# Fitting a minibinder to a pectinesterase inhibitor-like protein

The target is a pectinesterase inhibitor-like protein from the gourd family, Cucurbitaceae. Its site combines several helical stretches with nearby loops, including the chain's C-terminal tail.

Target sequence: MANSNLAAFLLFLIFFTSIPFPHTSASPNDVVASYICPNTRNPPFCSKIVHSAATADLKILAGYTLNLARATAGDGLRLARSLAATAADRRLKQRYSSCAANYDGAFAHIGQARKYLADGAYDYVADLTSGVAAAVEKCLGKLKLPPRGPSAVTKKGNTVEDLCSIVLVLAELLPGTEIEIDGIGN

Starting binder, with 70 residues: SEKDDVPVQKLIVAVFKKAFEKGEITPETGRQAALDILDYLKSQNSPAGLEIRDAFKEWAVKNGFVTEGD

Predicted starting complex, target first:
């Protein structure tokens, strides 16, 4: 019992020393994915995002991921508005309208998170991104209830939540990547 | 390339620091890992890598993981 944390730590260190500088030809993006993606909502999806960003820089990766989240939330908003306008069932119409409001708020908050990311205000990035995930989850929770309609909005919402989970892991690590490299003797 | 190496070097340092912050490692349990990170950063043999190494060593000495002689 007392050695379980040490054993886990030593296994982490073995993977840490093996994965970051293995004898293999692991790419920088493979290394980043190995540290980031196990802690995300959808690790295979996270790996695809990390590799498609073509960067190992965590700040650039967070910006890339937020850009995708904003575009996806915008798509969710457009779809929810369309479904609200065409729904015959009053209950479905109200749910799609409520989802549109959730996506509209998410779209705005992701925009704000991008600005805070650029400023290095990583606590604000984390807070806003958590709020985006929560807003989308409110929409998805309502869409699970009968009567059920077409769920293209649900697919966009799941993607936004998956992207948010990547941003949250990155925001947690980003403060530790900011090393004062500036020359002291110059 | 060197451009891709710096982000990985910073990531490794950030992961170690976060593990300490969360209480998952201590100076007693993490000394060898800190030494291994210093060796890795030194082996990069680049100006940016050495600066990252020096900053990490300063932090590691302050927090009791290693000594100035390490």

All structures here are modeled, so every effect on binding is a prediction, not a measurement. Each round makes replacements in the parent, the best binder so far.

## The target's tail and the binder's first helix

Round 1. What follows from replacing E with K at position 51, in helix 3?

Prediction: Computed binding goes up, and E to K is kept. Either side chain rests against target I181, while binder Y40 gains contact with target P22. Target E180 and D182 flank I181, so removing a negative charge plausibly relieves repulsion.

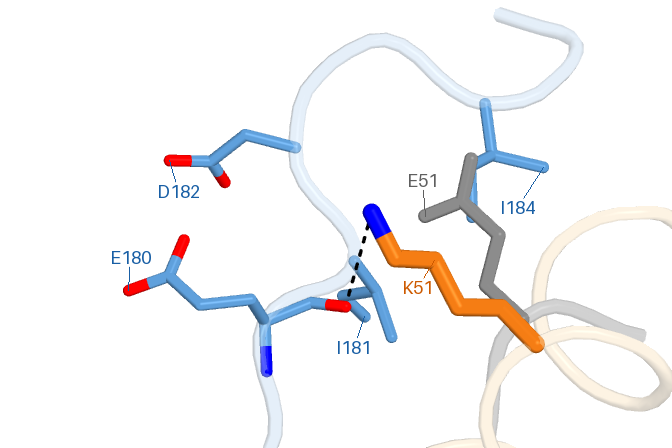
E to K at position 51 near target E180, I181 and D182, with the old side chain gray, the new one orange and target residues blue. Each close-up shows one of several predicted models, with close polar atoms joined by dashes; the text follows the consensus of the predictions, so the two can differ.

Round 2. How does P to I at position 7, early in helix 1, fare?

Prediction: The variant is a better predicted binder and becomes the parent. Position 7 still touches target A56 and D57. Binder K10 gains a hydrogen bond to the target's I179 backbone, while binder K18 loses one to the target's E172 backbone. The benefit may be indirect, through how the helix sits.

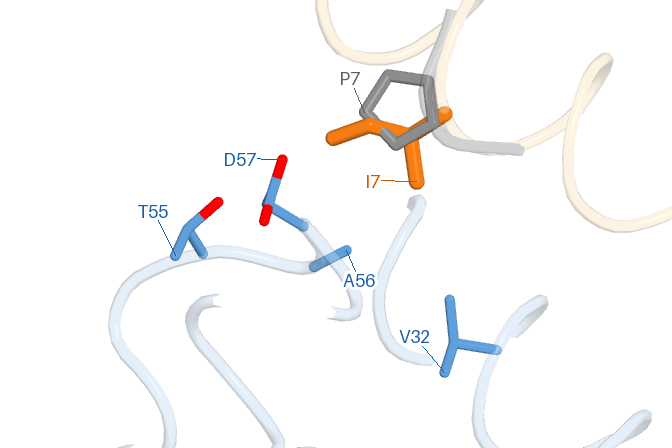
P to I at position 7, beside target A56 and D57.

Round 3. What happens with I to N at position 7, I to P at 12, K to F at 18 and A to S at 55?

Prediction: Predicted affinity increases, and all four carry forward. Binder F18 keeps lysine's contacts with target L6 and E172 and adds A7 and L173, a largely nonpolar patch suited to an aromatic ring. Binder P12 retains target F21 and Y35, binder N7 retains target A56 and D57, and binder S55 only grazes the tail. No single replacement can take the credit.

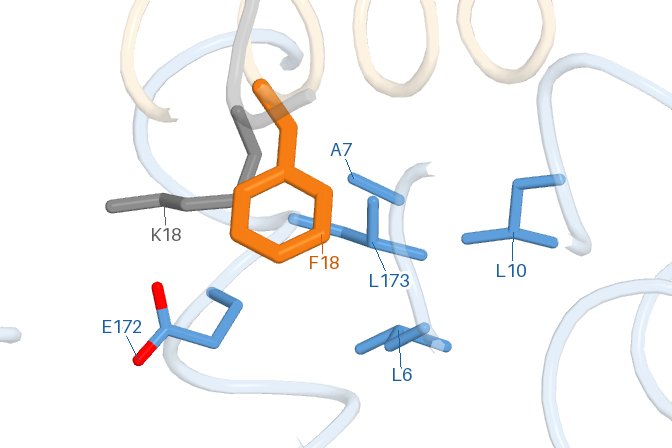
K to F at position 18, among target L6, A7, E172 and L173.

## The central hydrophobic surface

Round 4. What about N to L at position 7, K to P at 10, L to W at 11 and A to N at 19, all in helix 1?

Prediction: The calculation strongly disfavors this set, and the parent stays. No reliable pose emerges. Proline could disturb the helix, and tryptophan could crowd target V32, Y35 and L58, where binder L11 sits, but these causes cannot be separated.

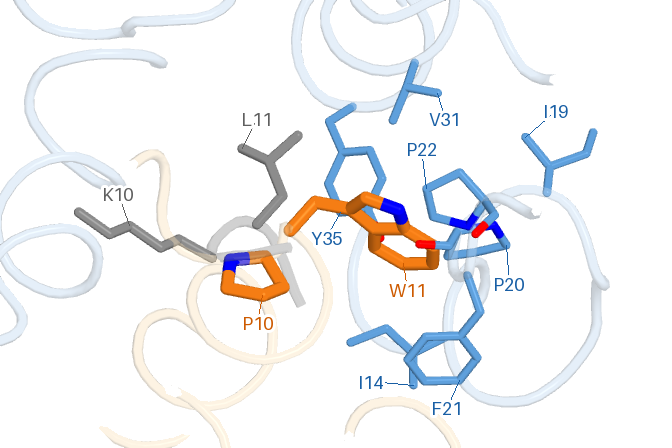
L to W at position 11 and K to P at 10, overlaid on the parent's pose near target F21, V31 and Y35.

Round 5. What comes of P to L at position 12, I to S at 25, Y to F at 40 and K to R at 51?

Prediction: Computed binding goes down sharply, so none is kept. The binder shifts: position 12 loses target Y35, position 40 loses target P22, and loop position 25 nearly lets go of target L11. The loss of nonpolar packing may be responsible.

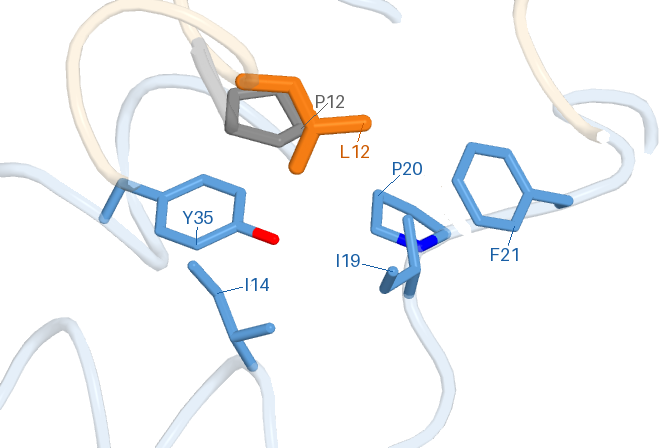
P to L at position 12, near target I14, F21 and Y35.

Round 6. How does A to M at position 14, midway along helix 1, compare?

Prediction: This is expected to be a much weaker binder, and alanine stays. Alanine lies against target L173 and G176, whereas methionine meets target L58, L173 and T177. Binder K10 loses its hydrogen bond to the target's T177 backbone, suggesting that the longer side chain disrupts a close fit.

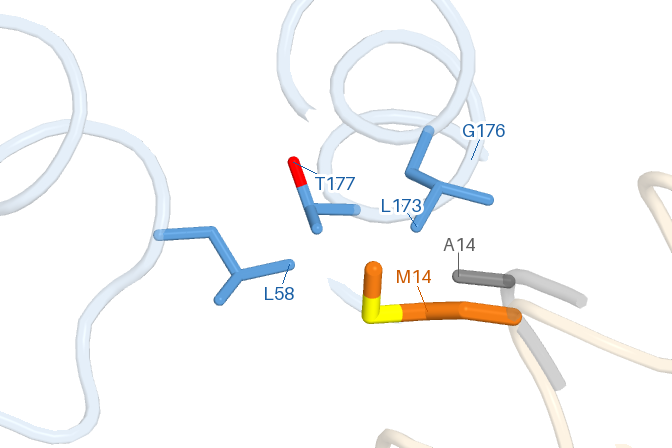
A to M at position 14, with target L58, L173, G176 and T177.

Round 7. What does P to L at position 12 do alone?

Prediction: Predicted affinity decreases greatly, so proline remains. Leucine again touches target F21 but misses Y35, and binder L11 loses target L58. This replacement alone could account for round 5. Although leucine usually suits helices better, proline's compact ring may fit this aromatic surface more closely.

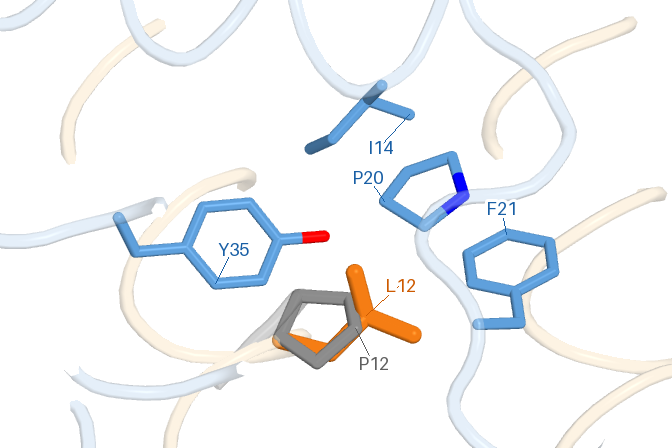
P to L at position 12, beside target P20, F21 and Y35.

## The tail and the hydrophobic contacts

Round 8. What is the effect of I to L at position 52, in helix 3?

Prediction: Computed binding is essentially unchanged, and the parent stays. The side chain trades target I181 for I179, apparently exchanging one nonpolar contact for a comparable one.

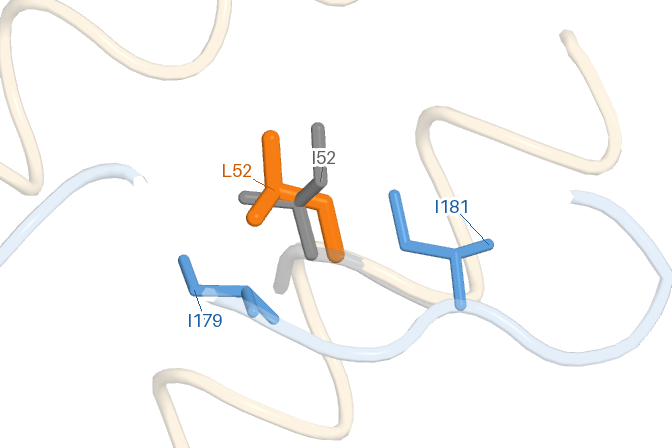
I to L at position 52, with target I179 and I181.

Round 9. How does L to H at position 11 turn out?

Prediction: The variant is a far poorer predicted binder and is dropped. It cannot be placed on the target with confidence. Leucine nestles among target V32, Y35 and L58, where burying a polar histidine ring is probably costly. Round 4 also replaces this leucine, but here its importance is isolated.

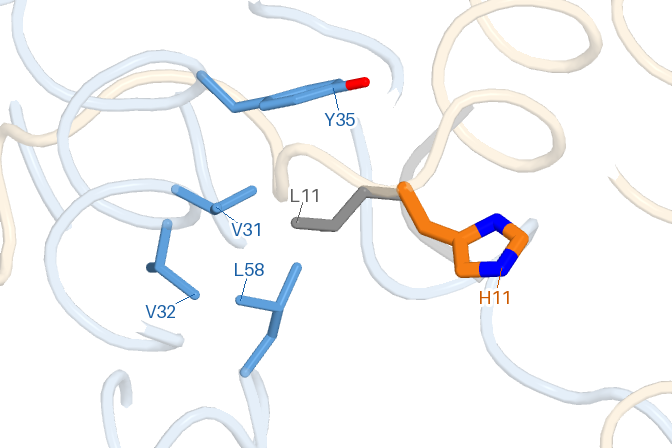
L to H at position 11, overlaid on the parent's pose among target V31, V32, Y35 and L58.

Round 10. What results from I to V at position 37, Y to F at 40, K to A at 51 and D to Y at 54?

Prediction: The calculation disfavors the combination, and the parent stands. In helix 2, positions 37 and 40 keep their partners on the target loop bearing F21 and P22. Position 54 has no lasting contact either way. Position 51 loses the parent's salt bridge to target D182, though this group cannot show whether that matters.

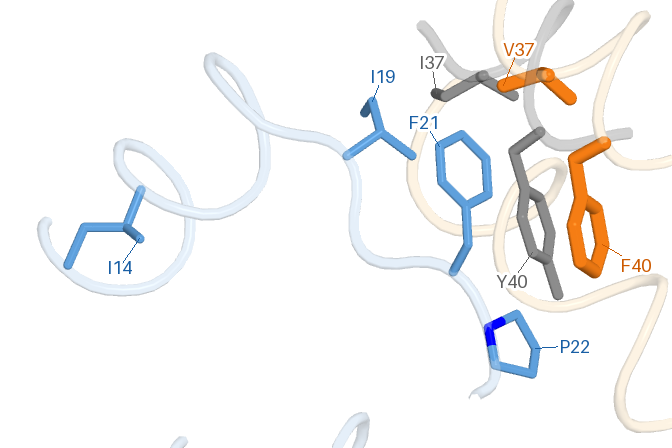
Y to F at position 40 and I to V at 37, near target F21 and P22.

Round 11. What does K to I at position 51 change?

Prediction: Predicted affinity holds about level, and lysine is retained. Isoleucine keeps the contact with target I181 without bridging to D182. The salt bridge therefore seems dispensable, and the gain in round 1 more likely comes from removing glutamate.

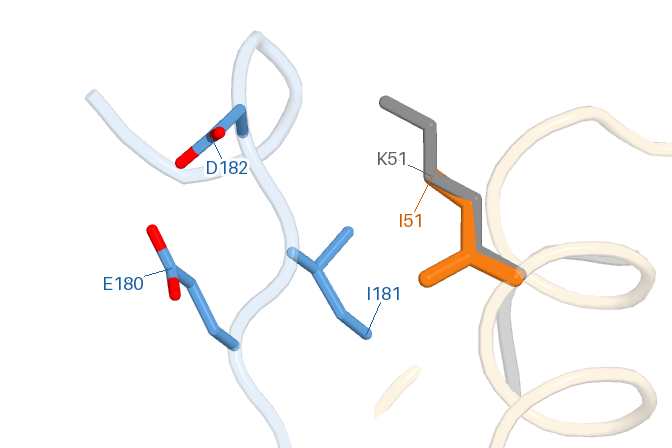
K to I at position 51, beside target E180, I181 and D182.

## The rim and flanking loops

Round 12. How does D to W at position 4, near the start of helix 1, fare?

Prediction: Computed binding goes down, so aspartate stays. Tryptophan keeps target P28 and A56 and adds N29, A54 and T55. These contacts do not explain the decline, but they show that touching more surface need not help.

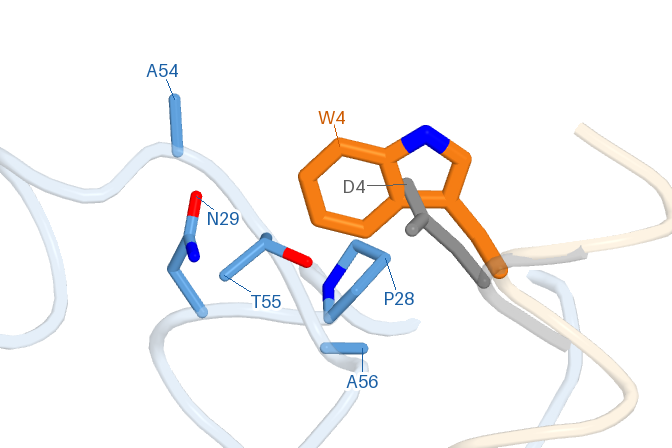
D to W at position 4, with target P28, N29, A54, T55 and A56.

Round 13. What follows from N to F at position 7, V to E at 8, F to H at 18 and Y to G at 40?

Prediction: A much weaker binder is expected, and the set is discarded. Its pose is uncertain. In the parent, position 8 meets target P22, P28 and V31, an unpromising place for a charge. Histidine also makes position 18 more polar, and glycine removes the ring against target F21. Any of these could contribute.

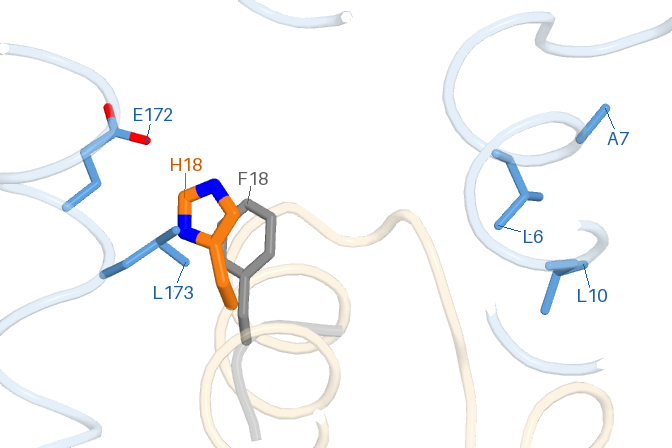
F to H at position 18, near target L6, A7, E172 and L173.

Round 14. What about I to V at position 52?

Prediction: The calculation has no clear preference, so isoleucine remains. The shorter valine loses target I181 and only brushes I179, suggesting that this packing contributes little.

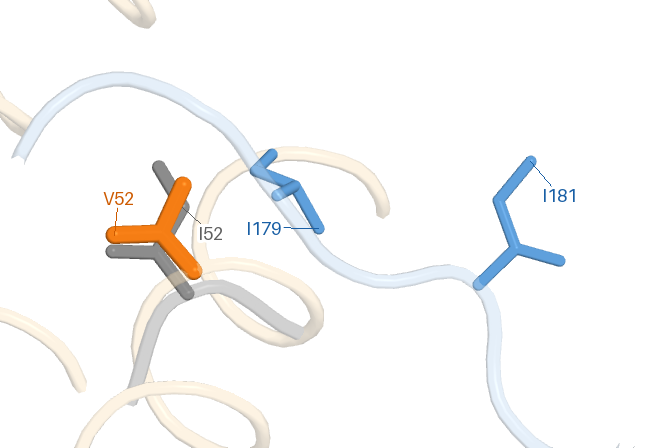
I to V at position 52, beside target I179 and I181.

Round 15. What happens with D to E at position 4, K to L at 22, D to H at 36 and Y to R at 40?

Prediction: Predicted affinity decreases steeply, and the parent is kept. No dependable pose is found. In the parent, positions 36 and 40 both touch target F21, and position 22 touches target A7. Arginine may suit that nonpolar loop poorly, but its effect is not isolated.

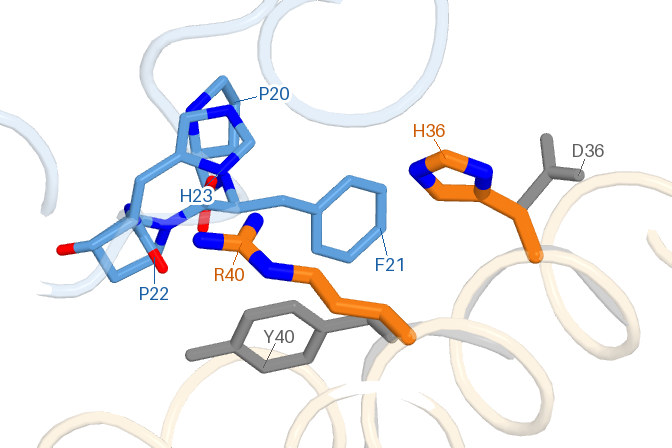
Y to R at position 40 and D to H at 36, overlaid on the parent's pose near target F21, P22 and H23.

## The whole interface

The best design comes from round 3 and is a far better predicted binder than the start. It carries N7, P12, F18, K51 and S55.

Its sequence: SEKDDVNVQKLPVAVFKFAFEKGEITPETGRQAALDILDYLKSQNSPAGLKIRDSFKEWAVKNGFVTEGD

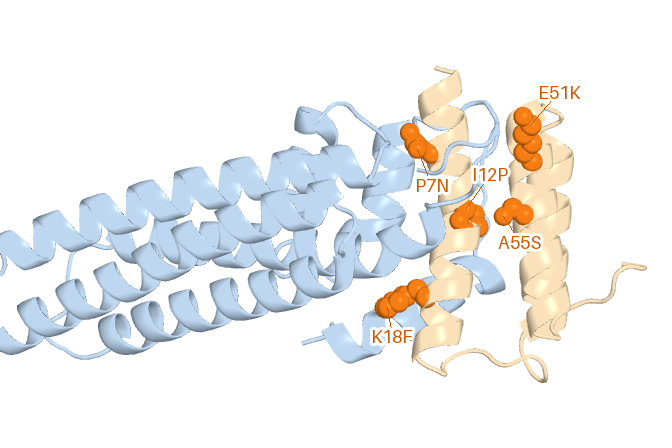
The final complex, with the target pale blue, the binder pale orange and side chains that differ from the start as orange spheres.

The predictions favor a closely fitted nonpolar face on binder helix 1: leucine at position 11 against target V32, Y35 and L58, proline at 12 against target F21 and Y35, and a small alanine at 14 against target L173 and G176. Valine at position 8, phenylalanine at 18 and tyrosine at 40 in helix 2 extend this surface, though their support comes only from grouped replacements.

Helix 3 is more tolerant, accepting lysine or isoleucine at position 51 and isoleucine, leucine or valine at 52. The calculations argue against glutamate at position 51 beside the acidic tail, a polar ring at 11, leucine at 12, a long side chain at 14 and tryptophan at 4.